# Shaping a nanobody against an ABM domain

A glutamine projects from a helix of our target, an ABM domain-containing protein, and all three binding loops (CDRs) of the starting nanobody gather around it. Every structure and binding effect here is computed, and would still need testing in the laboratory.

Target sequence: MISVIVTYQIKPEFVEQNKENIQAFLNDFEQLDASKFKYNVFVKEDGVSFVHYSQYSDEEMQNMLLNIKSFKAFQQMRDESGLNDSHRVEILQSIGSKGNLG

Starting nanobody: QWQLVESGGGLVQAGGSLRLSCTASGFSISINAMGWYRQTAGNEREWVALIISEGITAYADSVKGRFTISRDNAKNTVYLQMNSLKPEDTAVYYCTARVETGPYGARKYWGQGTPVTVSS

Co-folded model of the target and the binder:
Amino acid sequence: MISVIVTYQIKPEFVEQNKENIQAFLNDFEQLDASKFKYNVFVKEDGVSFVHYSQYSDEEMQNMLLNIKSFKAFQQMRDESGLNDSHRVEILQSIGSKGNLG
Amino acid sequence: QWQLVESGGGLVQAGGSLRLSCTASGFSISINAMGWYRQTAGNEREWVALIISEGITAYADSVKGRFTISRDNAKNTVYLQMNSLKPEDTAVYYCTARVETGPYGARKYWGQGTPVTVSS
């Protein structure tokens, strides 16, 4: 189990494009085995700070997801949209989880 | 050793055109994101245009419809065609490459810059 959190800020004029790029790669993730990953994207109340939280069953699933063309396009455009040294990646160790939303 | 070398800058009257070129050596532009930034004195570098590895382009609002980014993969060269130039386009223009260093990382490389002056 691999758990990753990625945080970054987007210049206001690029926020809508960033959301469109995210929707594009989320749509393409439908081709992946949904039992082997989870991918959640959030925007904070300031409207410009984004959080991606993802989990993968193994490195193979992670690499497959990260090499999807729409995800690569998102990464290239995000890096040009004014990160202002805000981009952070953290590998997390899961301690546990509980509950389901109905 | 990889390099980005810009050329084509100069002095032009408002309403005129210039074509900037950026030739890469040491890496292939076809698998990387390439772009142009510009900088006026006393200000931060401003993004101008981007062409990603898939060939999709994007532009700053201030240059849309006037500037076109393109590439020639066989010559390993990126271009910025600048039309309908305005005095506010006066800046030093920098070619950039975004080169992937890992699944979550990339490094940006910069050329030395080519100055463009647009006289009123």
């Amino acid at each position: 189990m691999i758990s990753v959190i990625v945080t970054y800020q987007i210049k206001p004029e690029f926020v809508e494009q960033n959301k469109e790029n995210i929707q594009a790669f989320l749509n393409d993730f439908e081709q992946l085995d949904a039992s082997k990953f989870k991918y959640n994207v959030f925007v904070k109340e300031d409207g410009v700070s984004f959080v991606h939280y993802s989990q993968y069953s193994d490195e193979e699933m992670q690499n497959m997801l990260l090499n999807i063309k729409s995800f690569k396009a998102f990464q290239q455009m995000r890096d040009e949209s004014g990160l202002n040294d805000s981009h952070r990646v953290e590998i997390l160790q899961s301690i546990g989880s509980k509950g389901n939303l109905g | 050793q990889w390099q980005l070398v810009e050329s084509g800058g100069g002095l032009v009257q408002a309403g005129g055109s210039l074509r900037l070129s950026c030739t890469a050596s040491g890496f292939s532009i076809s698998i990387n994101a390439m772009g142009w930034y510009r900088q006026t004195a006393g200000n931060e570098r401003e993004w101008v245009a981007l062409i990603i590895s898939e060939g999709i382009t994007a532009y700053a609002d201030s240059v849309k419809g006037r500037f076109t980014i393109s590439r020639d993969n066989a010559k390993n060269t990126v271009y910025l065609q600048m039309n309908s130039l305005k005095p506010e386009d006066t800046a030093v223009y920098y070619c950039t490459a975004r080169v992937e260093t890992g699944p979550y990382g990339a490094r940006k490389y910069w050329g030395q810059g080519t100055p463009v002056t647009v006289s009123s």

Each step makes replacements in the template, the best nanobody so far. Residues are numbered sequentially along each chain.

Step 1. Problem: What happens if CDR3 changes arginine 98 to valine and proline 103 to threonine? Solution: Predicted affinity decreases sharply, and no reliable pose emerges. In the template, Arg98 forms a salt bridge with target Asp79, and Pro103 makes a backbone hydrogen bond to target Gln75. Losing either could be responsible.

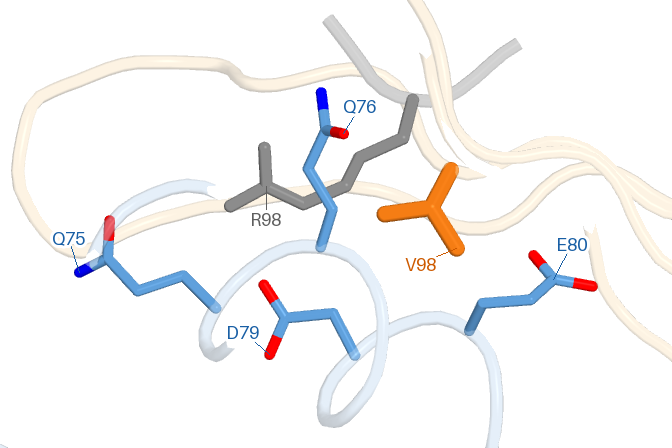
Arginine 98 to valine, with the old side chain gray, the new one orange, and target Gln75, Gln76, Asp79 and Glu80 blue. In every panel, a dashed line is a polar contact in that particular model; the text goes by what most predictions agree on, which may be fewer bonds.

Step 2. Problem: How does alanine 58 to tryptophan fare in CDR2? Solution: It is predicted to be helpful and enters the template. Alanine only grazes target Met77, whereas the broad indole ring rests against both Met77 and Gln17, probably burying more surface.

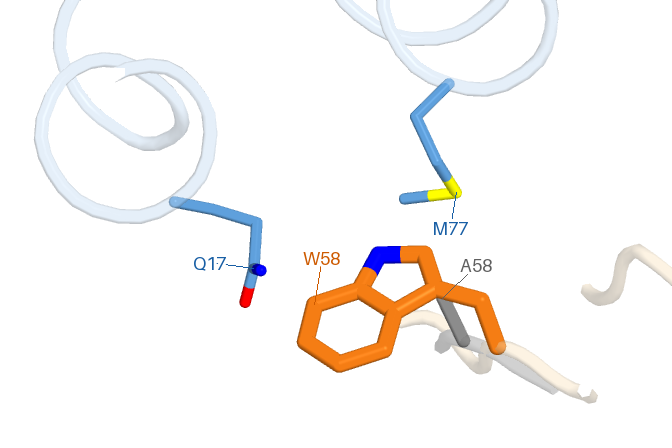
Alanine 58 to tryptophan, beside target Gln17 and Met77.

Step 3. Problem: What does tyrosine 104 to leucine do in CDR3? Solution: The variant is predicted to bind worse and is dropped. Tyrosine lies against target Val4, Val6, Leu66 and Val89 and hydrogen-bonds to Gln62. Leucine is hydrophobic too, but shorter and without a hydroxyl, and it reaches only Leu66 and Val89.

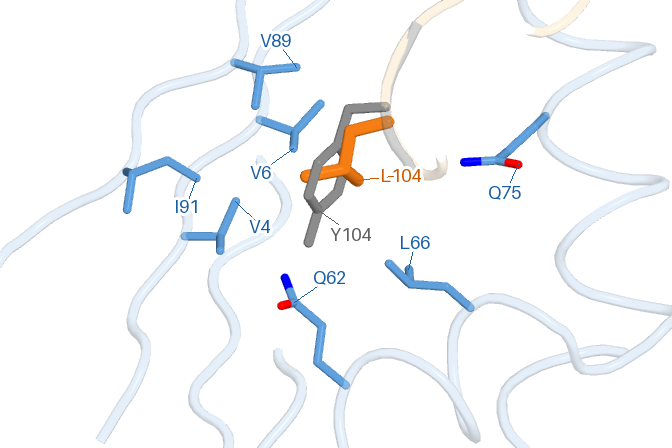
Tyrosine 104 to leucine, among target Val4, Val6, Gln62, Leu66 and Val89.

Step 4. Problem: What about arginine 98 to leucine with tyrosine 104 to arginine? Solution: The pair is predicted to be very harmful, with no dependable placement on the target. It removes the charge paired with target Asp79 and puts one where the target offers mostly hydrophobic side chains. Both changes plausibly contribute.

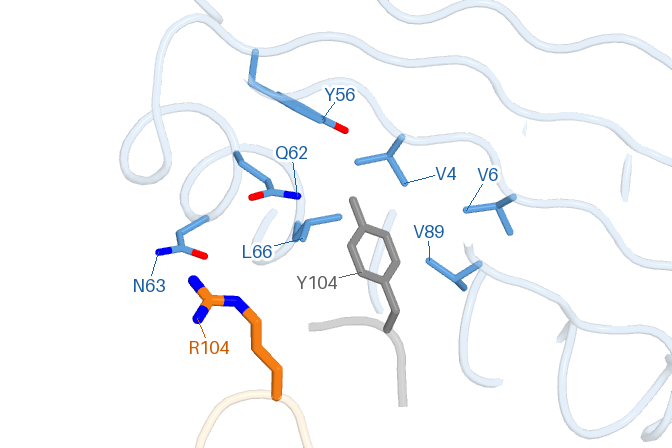
Tyrosine 104 to arginine, laid onto the template's pose near target Val4, Val6 and Leu66.

Step 5. Problem: How do tyrosine 104 to asparagine and lysine 108 to arginine affect CDR3? Solution: The result is a far poorer predicted binder, and its pose is uncertain. Arginine keeps the charge that Lys108 offers target Glu80, so suspicion falls on the small, polar asparagine, though this step cannot separate them.

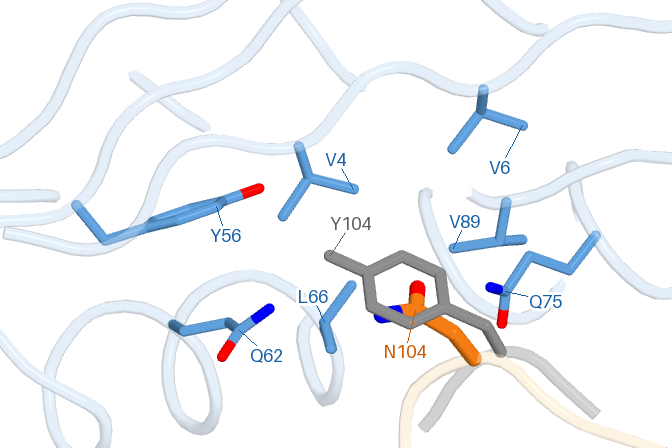
Tyrosine 104 to asparagine, near target Val4, Gln62 and Leu66.

Step 6. Problem: What follows from alanine 33 to tyrosine in CDR1? Solution: It is predicted to destabilize the complex severely, leaving no trustworthy pose. Alanine's methyl group already touches target Gln76, so there is probably no room for a ring.

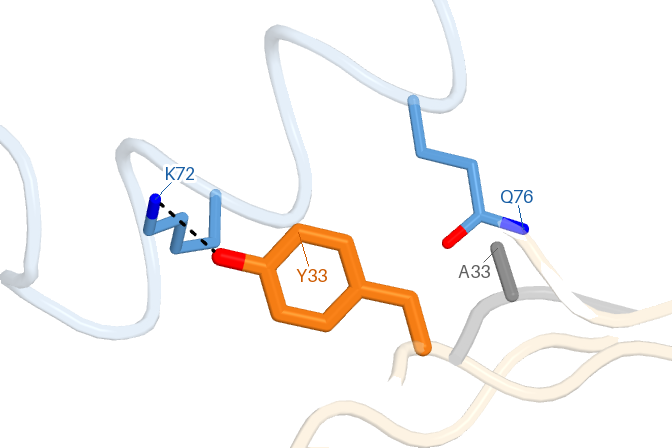
Alanine 33 to tyrosine, beside target Lys72 and Gln76.

Step 7. Problem: What does isoleucine 52 to threonine do in CDR2? Solution: Predicted affinity increases, and the template takes Thr52. Threonine keeps isoleucine's contacts with target Ala73 and Gln76 and adds Met77. A smaller side chain that still branches near the backbone may let the loop settle closer to the helix.

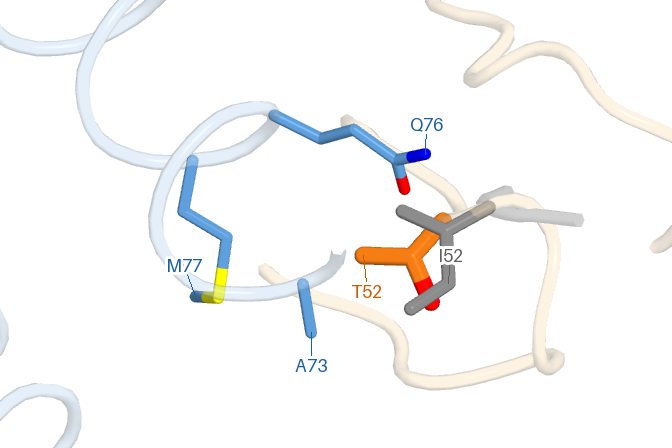
Isoleucine 52 to threonine, beside target Ala73, Gln76 and Met77.

Step 8. Problem: How does alanine 33 to phenylalanine fare alongside tryptophan 58 to methionine? Solution: The variant is predicted to bind far worse and cannot be placed with confidence. It gives up the indole that touches target Phe14, Gln17 and Met77, but step 6 suggests that crowding at binder position 33 could be enough by itself.

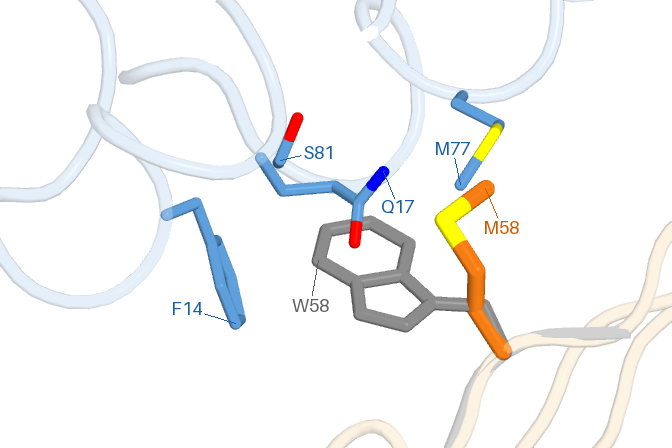
Tryptophan 58 to methionine, laid onto the template's pose near target Phe14, Gln17 and Met77.

Step 9. Problem: What if CDR2 changes leucine 50 to tyrosine and glutamate 54 to tryptophan? Solution: Predicted affinity decreases steeply. Tyrosine still touches target Glu80 but trades hydrophobic Met77 for Ser81. Tryptophan stays against target Lys69 but cannot reproduce glutamate's salt bridge. Either loss may matter.

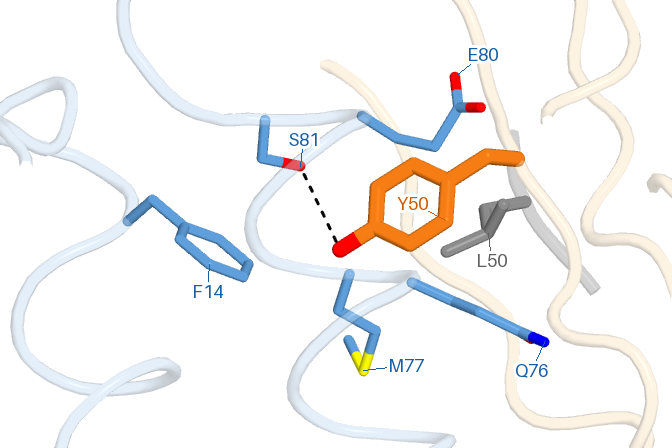
Leucine 50 to tyrosine, near target Met77, Glu80 and Ser81.

Step 10. Problem: What about serine 53 to threonine with tryptophan 58 to alanine? Solution: The pair is predicted to stabilize the complex, and both are carried forward. Threonine keeps serine's hydrogen bonds to target Gln76 and, with its extra methyl group, also packs against it. Alanine merely brushes target Phe14 and Met77. Elsewhere, binder Thr96 gains a hydrogen bond to target Glu80 as binder Lys108 loses its salt bridge there, and binder Glu54 leaves target Lys69. Neither replacement can take sole credit, but the tryptophan appears dispensable in this setting.

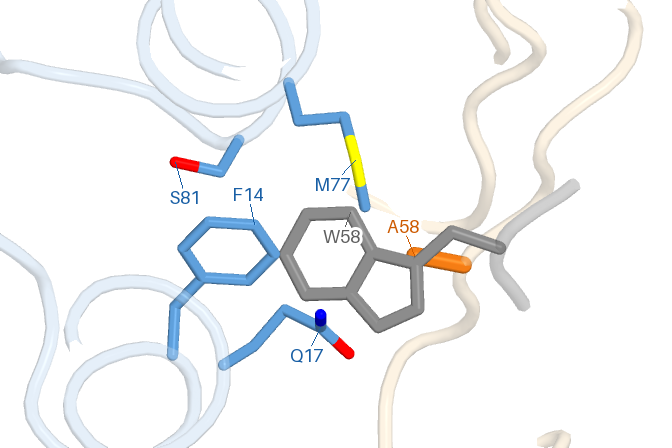
Tryptophan 58 to alanine, near target Phe14, Gln17 and Met77.

Step 11. Problem: How do glutamate 100 to serine and tyrosine 104 to methionine fare in CDR3? Solution: Together they are predicted to be very harmful. Serine loses the salt bridge to target Lys72 and finds no lasting partner. Of tyrosine's contacts, methionine retains only target Val89.

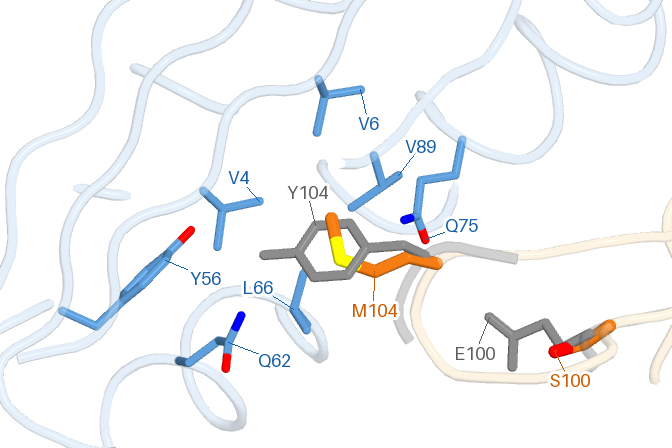
Tyrosine 104 to methionine with glutamate 100 to serine, shown with target Val4, Leu66 and Val89.

Step 12. Problem: What comes of leucine 50 to histidine with proline 103 to threonine? Solution: This is a much poorer predicted binder. The more polar histidine loses target Met77, while threonine loses the backbone hydrogen bond to target Gln75, perhaps because proline's rigidity shapes the loop. Binder Arg98 also slips off target Glu80.

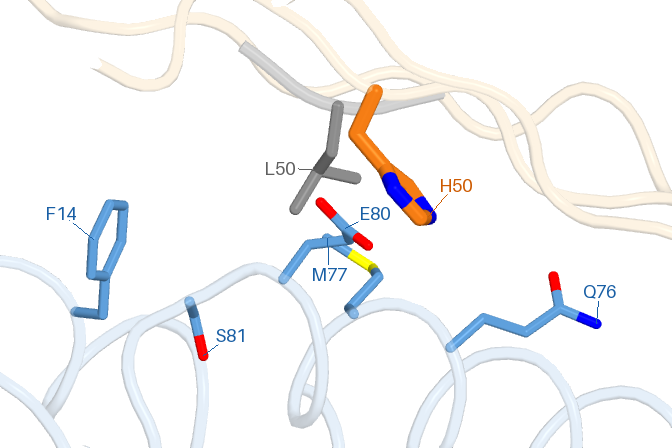
Leucine 50 to histidine, near target Phe14, Met77 and Glu80.

Step 13. Problem: What do isoleucine 31 to threonine in CDR1 and glycine 105 to tyrosine in CDR3 do? Solution: The variant is predicted to bind better and becomes the template. Tyrosine reaches target Val89, where glycine makes no stable contact. Position 31 has no consistent partner before or after, so the ring is the likelier cause, although it is not tested alone.

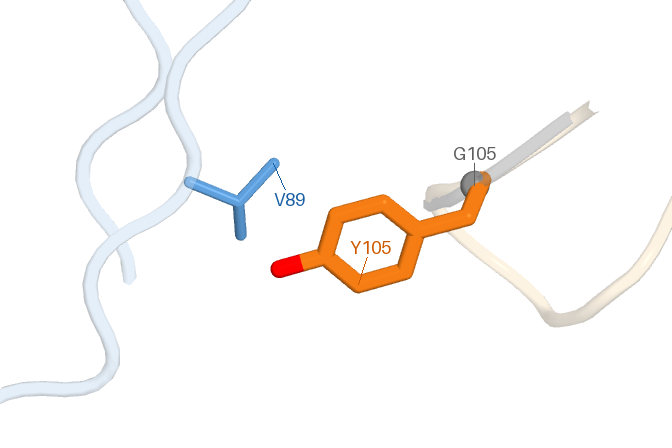
Glycine 105 to tyrosine, beside target Val89.

Step 14. Problem: What about isoleucine 29 to leucine in CDR1 with glutamate 100 to aspartate? Solution: Predicted affinity decreases. Aspartate keeps the charge but is one carbon shorter, and the salt bridge to target Lys72 fades to a glancing touch. Neither residue at position 29 engages the target steadily, so lost reach is the more plausible explanation.

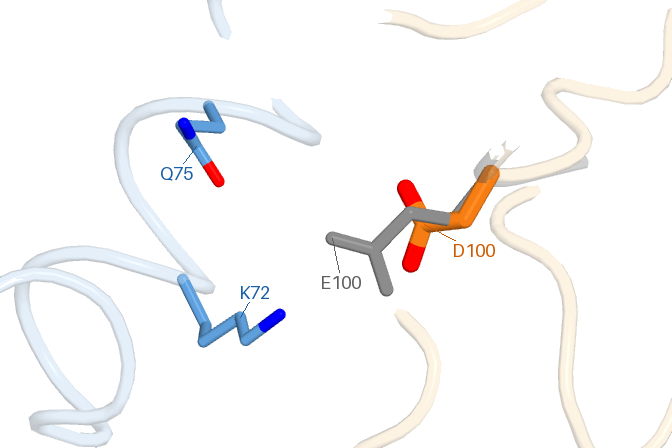
Glutamate 100 to aspartate, near target Lys72 and Gln75.

Step 15. Problem: How does tyrosine 104 to threonine fare? Solution: It is predicted to destabilize the complex greatly. Threonine touches only target Leu66 and seems too short to reach the valines or Gln62. A new backbone hydrogen bond between binder Arg98 and target Glu80 does not compensate.

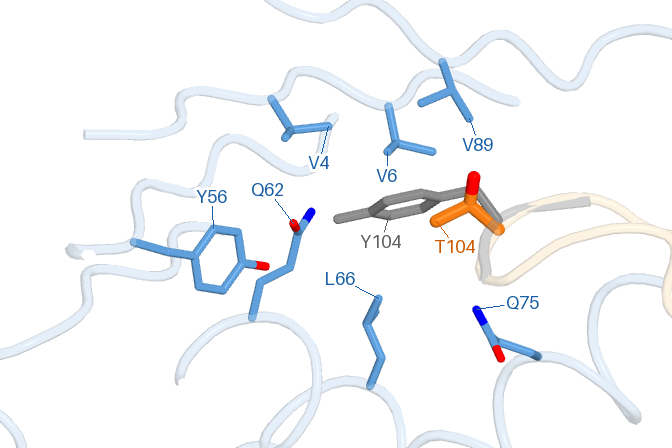
Tyrosine 104 to threonine, among target Val4, Val6, Gln62 and Leu66.

Step 16. Problem: What does threonine 52 to methionine do? Solution: The variant is predicted to bind far worse. Methionine touches target Ala73 and Gln76 but loses Met77. Other contacts shift too: binder Lys108 regains its salt bridge, while binder Tyr37 and Trp47 lose target Gly82 and Ser81, respectively. The longer side chain may nudge the whole nanobody out of position.

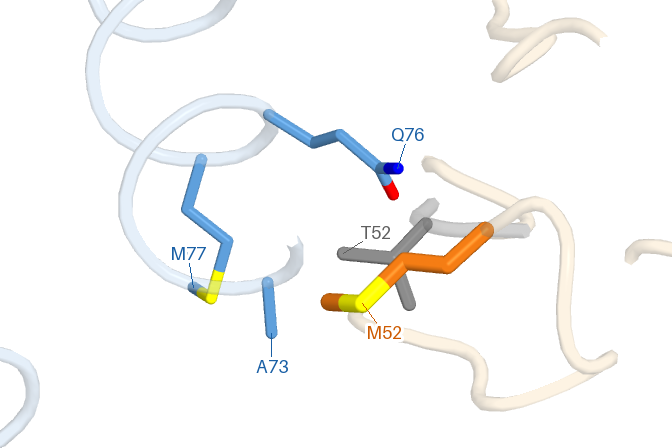
Threonine 52 to methionine, beside target Ala73, Gln76 and Met77.

The best design is the template from step 13, a far better predicted binder than the start. It carries Thr31, Thr52, Thr53 and Tyr105, with position 58 back at alanine.

Final nanobody: QWQLVESGGGLVQAGGSLRLSCTASGFSISTNAMGWYRQTAGNEREWVALITTEGITAYADSVKGRFTISRDNAKNTVYLQMNSLKPEDTAVYYCTARVETGPYYARKYWGQGTPVTVSS

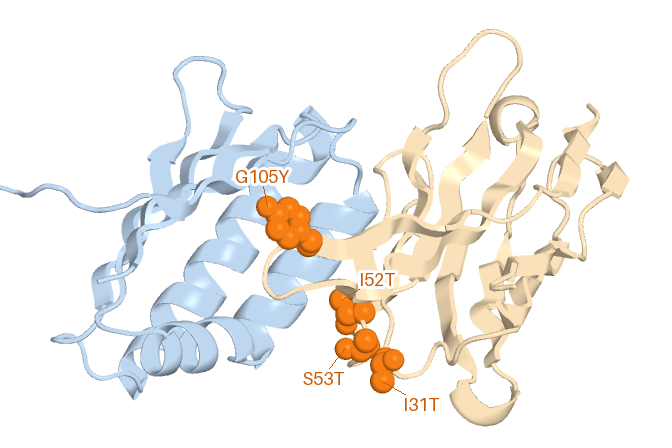
The final complex, with the target pale blue, the binder pale orange and side chains that differ from the start as orange spheres.

What does this target want? At the hydrophobic patch formed by its Val4, Val6, Leu66 and Val89, the predictions favor binder Tyr104, which spans the patch and hydrogen-bonds to target Gln62. Every variant lacking it fares worse, and a neighbouring tyrosine at 105 appears useful.

Around target Gln76 and Met77, they favor compact binder residues: alanine at 33, threonine at 52 and probably 53, and an aliphatic leucine at 50. Binder Arg98 and Glu100 supply opposite charges for target Asp79 and Lys72, binder Pro103 bonds through its backbone to target Gln75, and binder Tyr37 and Thr96 hold target Glu80. The evidence for positions 50, 53, 98, 100, 103 and 105 comes only from paired replacements.

The predictions argue against rings at 33 or 50, a long side chain at 52, shortening or neutralizing the charges at 98 and 100, and giving up the tyrosine at 104.